Client: The target is an mRNA interferase from Paenibacillus sophorae: MAAILEKSEAVANKIVKKYEIWLVEMPPRMGSEQGGVRPAIIVQNAKGNIHSPTVLVAPITTSKTKANIPTHVFLSADEVGVAADSTVLAEQTLRVDRGRMRYKLVNDIPDYKKREVMRAIVIAYGVDEAI

The starting minibinder is: HLTLAQLEERYNEVKAFSEWVSIAFEEQMEDAKQDGASEEELQRMLREFEAKQAKFQAEMAEYERLMAEARAQ

Structure prediction before any mutation:
Amino acid sequence: MAAILEKSEAVANKIVKKYEIWLVEMPPRMGSEQGGVRPAIIVQNAKGNIHSPTVLVAPITTSKTKANIPTHVFLSADEVGVAADSTVLAEQTLRVDRGRMRYKLVNDIPDYKKREVMRAIVIAYGVDEAI
Amino acid sequence: HLTLAQLEERYNEVKAFSEWVSIAFEEQMEDAKQDGASEEELQRMLREFEAKQAKFQAEMAEYERLMAEARAQ
Repeated sequence: MAAILEKSEAVANKIVKKYEIWLVEMPPRMGSEQGGVRPAIIVQNAKGNIHSPTVLVAPITTSKTKANIPTHVFLSADEVGVAADSTVLAEQTLRVDRGRMRYKLVNDIPDYKKREVMRAIVIAYGVDEAI
Repeated sequence: HLTLAQLEERYNEVKAFSEWVSIAFEEQMEDAKQDGASEEELQRMLREFEAKQAKFQAEMAEYERLMAEARAQ
């Protein structure tokens, strides 16, 4: 009975899906980075989201970003339900422990934005570059 | 009627969204200062942020009241 309850508690409430936006407790930071809680979008595949102890996330910022950066994806507050117009920084994708996922803020985004996020990730990882 | 667990979830969602708005405000304020924004513009941004935060605090206070009522049951 105790072992079953411990297993249930350990698994509880950290199920994530690709393209959800979460408030994430970032790992310890260096340099000008700030620790603490930051918004991020899930970019990990479905099997990873089910089985991995970690989650791949791309941070989201409302800071001004340079125009025409191919790894940046604009999210309109009106269309996506984010707190303010924001930018996904696909080149800053990082791995965080599943326990760092604090709260889901946005359950889903429009399909055309999913495609923009995927393209930004492909570019950030150089997938379409010659070997 | 919402259960205590549902009220707690709603409270935490508002709190998390308020934290997101605060992160956004800090970033936008820093950008504006680096861009040389006037004192008037910075004060306008602060007033808008404070208005948003007051709304979230009122919402959280209402959930706190409802949770206290549910606990008294």

Consultant: All structures and binding outcomes here are computed, not measured.

Client: The binder's Ala24 rests against the target's Thr62 and hydrogen-bonds to it through the backbone. Does A24G make the binder less effective?

Consultant: Yes, less effective in the prediction, with no reliable pose. Glycine probably gives up both packing and helix stability, so the starting design remains our template.

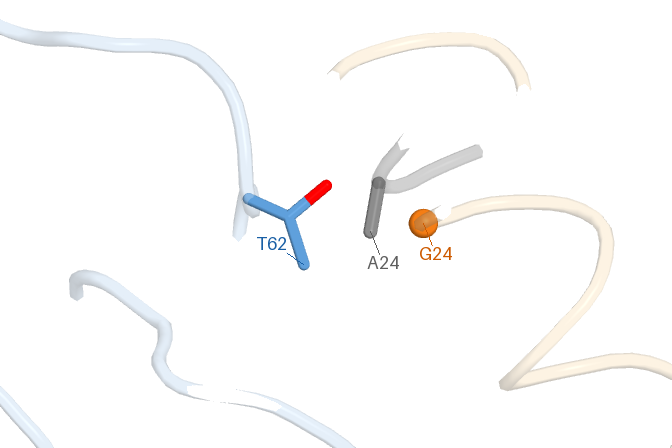
A24G beside the target's Thr62, with the old side chain gray, the new one orange and target residues blue. Dashes in these pictures mark polar contacts in a single prediction; a bond that most other predictions lack is treated as absent in the text.

Client: The binder's Glu27 forms a salt bridge with the target's Arg38, hydrogen-bonds to Thr61 and Thr62, and touches Ser63. What happens with E27S?

Consultant: Predicted binding gets weaker, and the pose is uncertain. Serine is uncharged and probably too short to reach those partners.

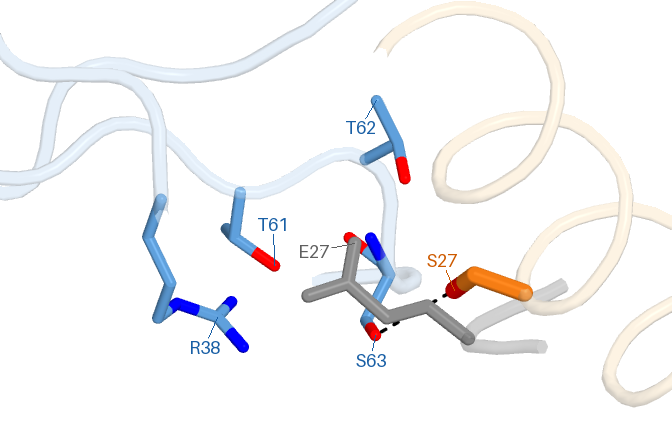
E27S with the target's Arg38, Thr61, Thr62 and Ser63.

Client: The binder's Ala16 sits against the target's Tyr103. Can you tell me whether A16S damages the interface?

Consultant: Yes, predicted binding suffers. No dependable pose emerges, but a small polar group may suit this aromatic neighbor poorly.

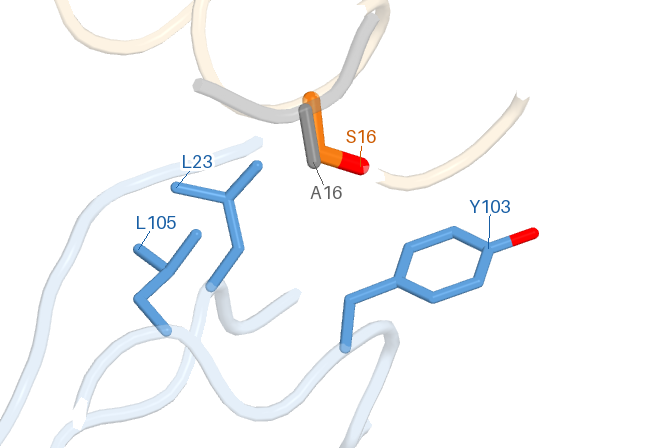
A16S laid onto the template's pose, near the target's Leu23, Tyr103 and Leu105.

Client: The binder's Phe17 contacts the target's Ala83. What is the expected outcome of F17L?

Consultant: Likely comparable to the template, though without a trustworthy pose. Leucine may supply similar hydrophobic contact, but Phe17 stays.

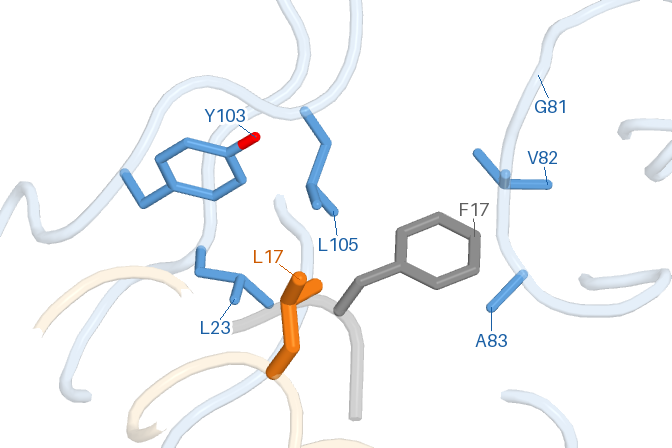
F17L near the target's Val82, Ala83 and Leu105.

Client: Back to the binder's Ala24, against the target's Thr62. Does A24K make binding less effective?

Consultant: Yes, the prediction is worse, and the placement is unclear. Since glycine also loses, this close approach seems to suit a small side chain that favors a helix.

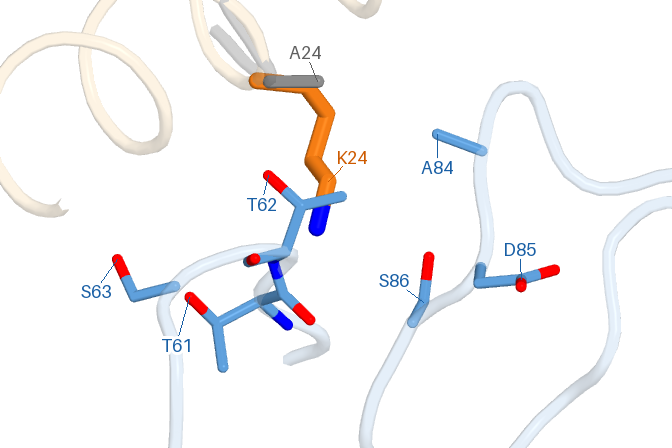
A24K laid onto the template's pose, near the target's Thr62 and Ala84.

Client: What happens if we combine E13F, A16Y and L42K? Of these binder residues, only Ala16 steadily touches the target, at Tyr103.

Consultant: Predicted binding improves greatly, making this the new template. Phe13 meets the target's Tyr103 and Leu105, and Tyr16 meets Val37, Arg102 and Tyr103. Lys42, on the binder's second helix, makes no steady contact.

The binder's Trp20 trades the target's Ile21, Val82 and Leu105 for Leu23 and Arg38, while its Ile23 gains Gly36. The added rings plausibly bury more hydrophobic surface, but no single mutation can take the credit.

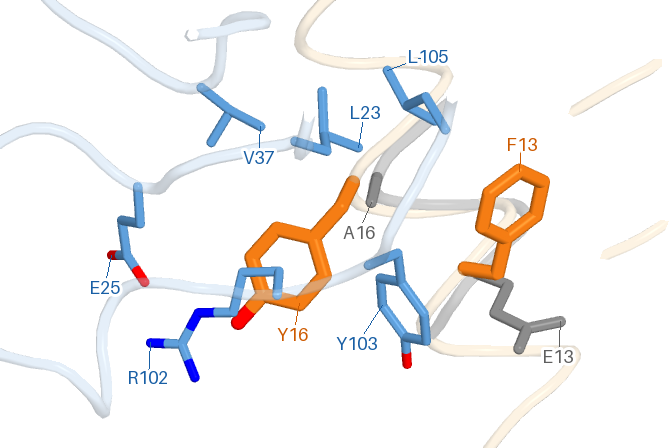
E13F and A16Y near the target's Val37, Arg102, Tyr103 and Leu105, with the old binder laid onto the new pose.

Client: The binder's Glu9 now lies against the target's Tyr103. Does E9V damage the interface?

Consultant: No, it likely benefits binding, and we carry it forward. Val9 only grazes Tyr103, but the binder's Phe13 swaps packing on that residue for a backbone hydrogen bond to it. Tyr16 exchanges the target's Val37 and Arg102 for Leu23 and Leu105. A smaller, uncharged side chain may let the helix settle better.

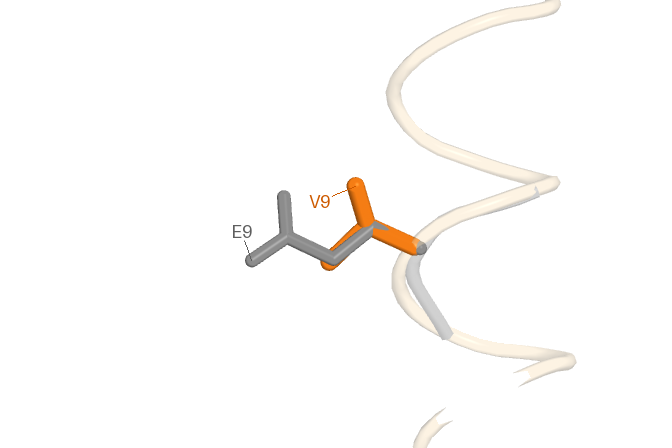
E9V, with the old binder laid onto the new pose and no target residue close enough to draw.

Client: The binder's Glu19 touches the target's Leu23. What should we expect from E19L?

Consultant: Likely improved binding, so it joins the template. Leu19 keeps that contact, and the binder's Phe17 gains the target's Leu105. A hydrophobic partner probably suits the target's Leu23 better than a carboxylate, which prefers water.

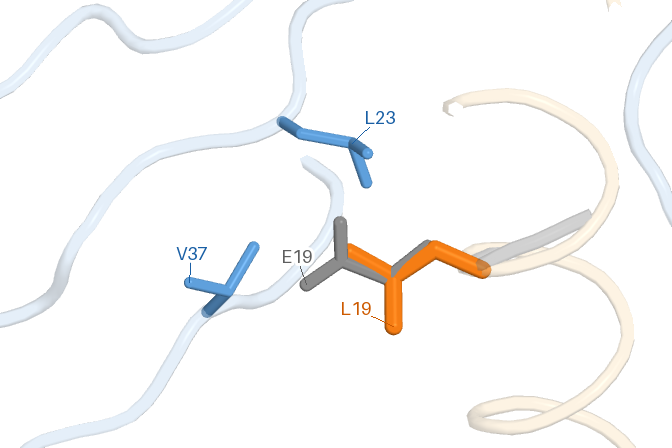
E19L with the target's Leu23 and Val37.

Client: The binder's Ser22 has no lasting target contact. Does S22L make binding less effective?

Consultant: No, it is predicted to be about equally effective. Leucine finds no partner either, so we keep serine.

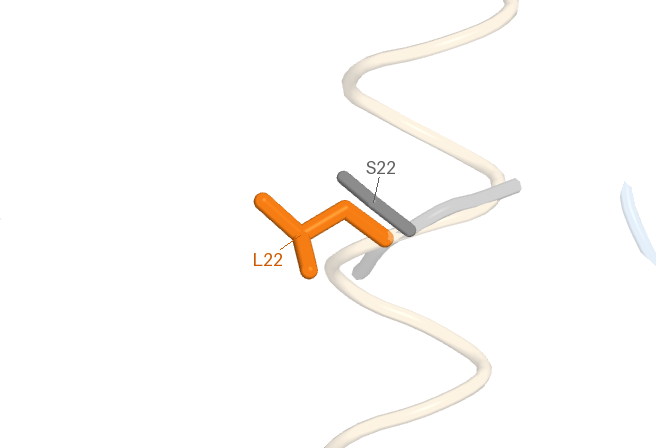
S22L, with no target residue close enough to draw.

Client: In this template, the binder's Glu27 hydrogen-bonds to the target's Thr61 and Thr62, including the latter's backbone. What happens with E27D?

Consultant: Modelled binding weakens. Aspartate forms a salt bridge with Arg38 and still bonds to Thr62, but loses Thr61 and the backbone bond. Together with serine's result, this suggests that glutamate's reach matters and charge alone is insufficient.

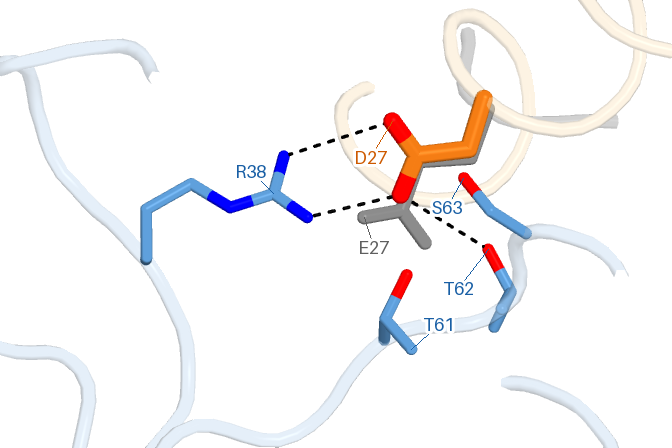
E27D with the target's Arg38, Thr61, Thr62 and Ser63.

Client: The binder's Ile23 brushes the target's Leu23, Val37, Arg38 and Pro39. Would I23F damage the interface?

Consultant: Yes, predicted binding suffers badly, and no convincing pose remains. Light contact need not mean spare room, and the ring may crowd these residues.

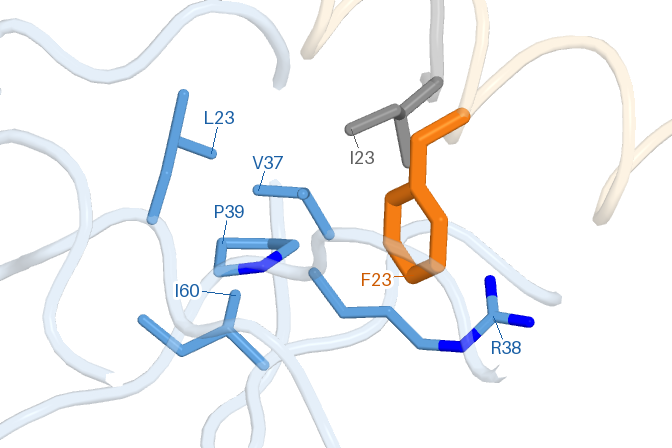
I23F among the target's Leu23, Val37, Arg38 and Pro39.

Client: The binder's Phe17 now nestles against the target's Val82, Ala83 and Leu105. What is the expectation for F17Y?

Consultant: Likely impaired relative to the template. Tyr17 retains only Ala83, and the binder's Tyr16 also loses Leu105. The added hydroxyl may fit this nonpolar patch poorly.

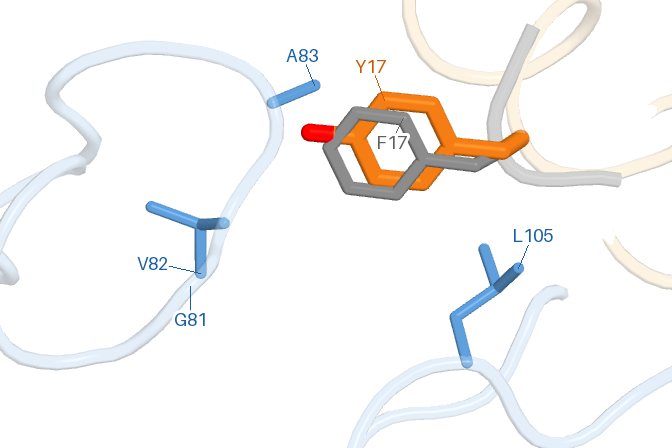
F17Y with the target's Gly81, Val82, Ala83 and Leu105.

Client: The binder's Gln6, Phe25 and Glu48 have no steady target contacts. Do Q6E, F25Y and E48K together reduce its effectiveness?

Consultant: No, computed binding is about the same. The replacements don't engage the target either, and the template stands.

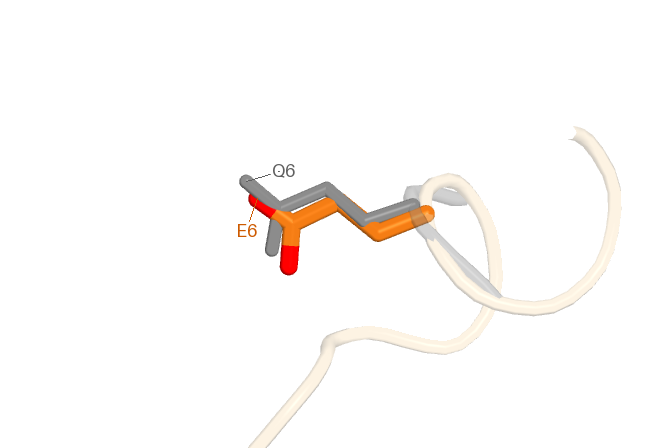
Q6E, with no target residue near enough to show.

Client: What happens with V9F, I23L and Q28Y together? The binder's Val9 skims the target's Tyr103, its Ile23 skims Leu23 and Val37 through Pro39, and its Gln28 skims Thr62 and Ala84.

Consultant: Predicted binding gets much weaker, with no reliable pose. Two bulky rings and a differently branched side chain may disturb the fit, but this round cannot assign blame among them.

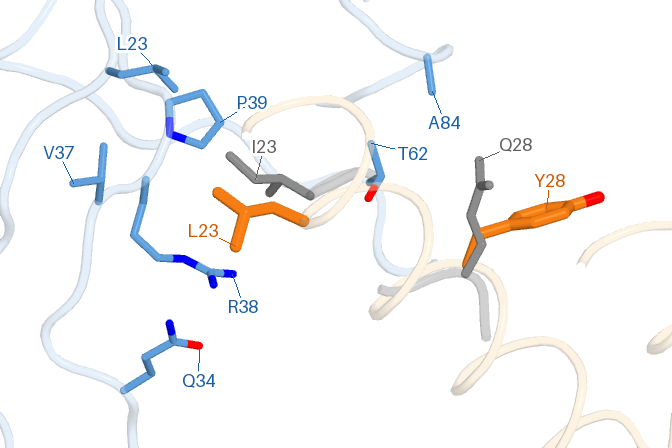
I23L and Q28Y near the target's Val37, Pro39, Thr62 and Ala84.

Client: Returning to the binder's Phe17, on the target's Val82, Ala83 and Leu105, does F17M harm the interface?

Consultant: Yes, binding likely suffers. Methionine, like tyrosine, keeps only Ala83. Phenylalanine's nonpolar ring seems to cover this patch better, although leucine was comparable in the starting design, where Phe17 reached only Ala83.

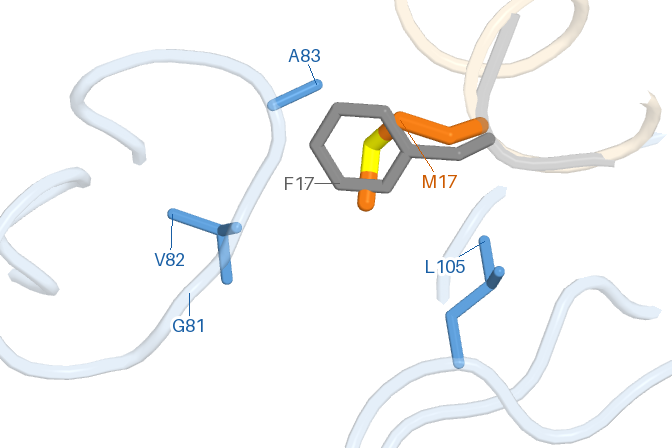
F17M with the target's Gly81, Val82, Ala83 and Leu105.

Client: The binder's Phe49, on its second helix, makes no steady target contact. What is the expected result of F49H?

Consultant: Likely comparable, so the template is unchanged. Histidine also stays off the target. The binder's Tyr16 loses the target's Leu105, suggesting that this contact alone is not decisive.

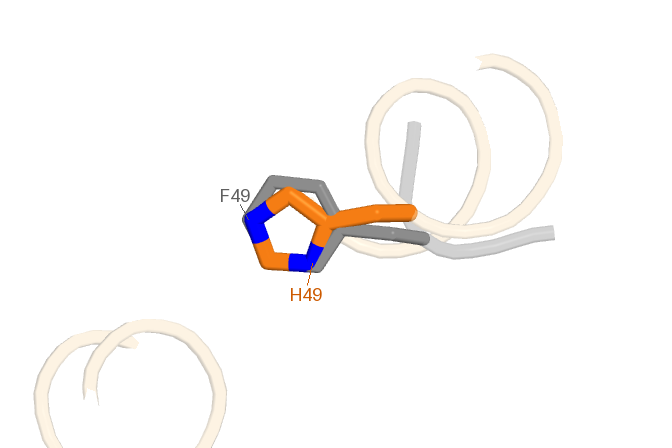
F49H, with no target residue close enough to draw.

Client: The binder's Asp31 lies against the target's Ser63 and Lys64 and hydrogen-bonds to the Lys64 backbone. Does D31Q make it less effective?

Consultant: Yes, far less effective in the prediction. Glutamine still touches Lys64 but loses Ser63 and the hydrogen bond, and the binder's Tyr16 again loses Leu105. A short carboxylate is probably better placed to accept that bond, beside a positively charged lysine.

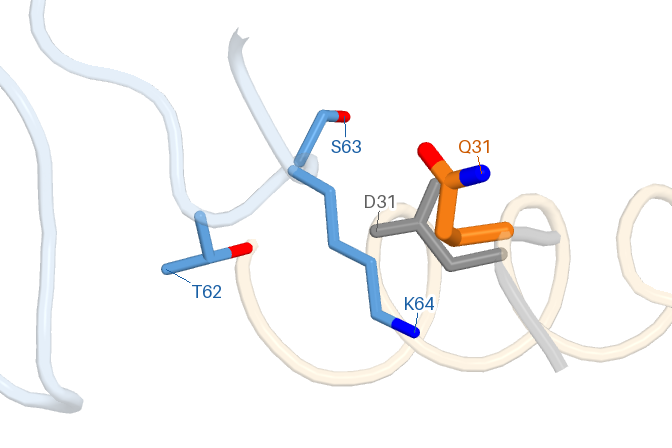
D31Q with the target's Thr62, Ser63 and Lys64.

Client: Which design comes out best overall?

Consultant: The template carrying E9V, E13F, A16Y, E19L and L42K. It is predicted to bind far better than the start, with a confidently modelled interface: HLTLAQLEVRYNFVKYFSLWVSIAFEEQMEDAKQDGASEEEKQRMLREFEAKQAKFQAEMAEYERLMAEARAQ

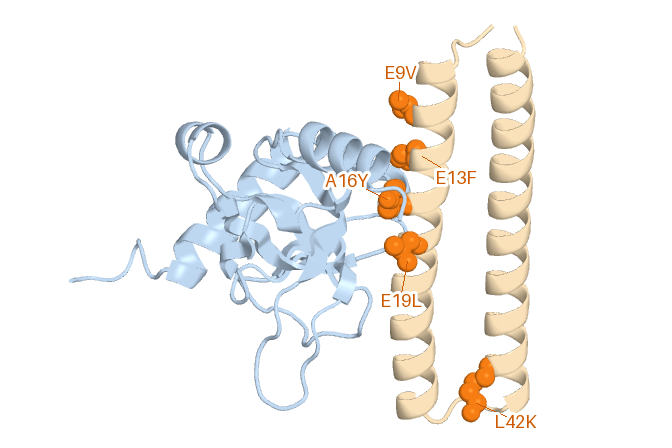
The final complex, with the target pale blue, the binder pale orange and side chains that differ from the start as orange spheres.

Client: What does this target want from a binder?

Consultant: The predictions favor a single helix spanning a hydrophobic strand surface and a polar loop. The binder's Trp20 sits centrally, touching the target's Ile21, Leu23, Pro39, Val82, Ala83, Leu105 and Val106, though no round tests a replacement. Around it, aromatic Phe13 and Tyr16, introduced together, cover the target's Tyr103 and Leu105, with the binder's Asn12 also touching Tyr103. Nonpolar Phe17 fits the target's Val82, Ala83 and Leu105. Leucine at binder position 19 and valine at 9 are each favored over glutamate.

At the loop, the predictions favor a small Ala24 against the target's Thr62, a long acidic Glu27 for Thr61 and Thr62, and a short acidic Asp31 for the Lys64 backbone. The binder's Asp35, also untested, adds a salt bridge to Lys64.

They disfavor serine at binder position 16, tyrosine or methionine at 17, phenylalanine at 23, glycine or lysine at 24, shorter side chains at 27 and glutamine at 31. The mutations tried away from the interface, at 6, 22, 25, 48 and 49, leave predicted binding about the same.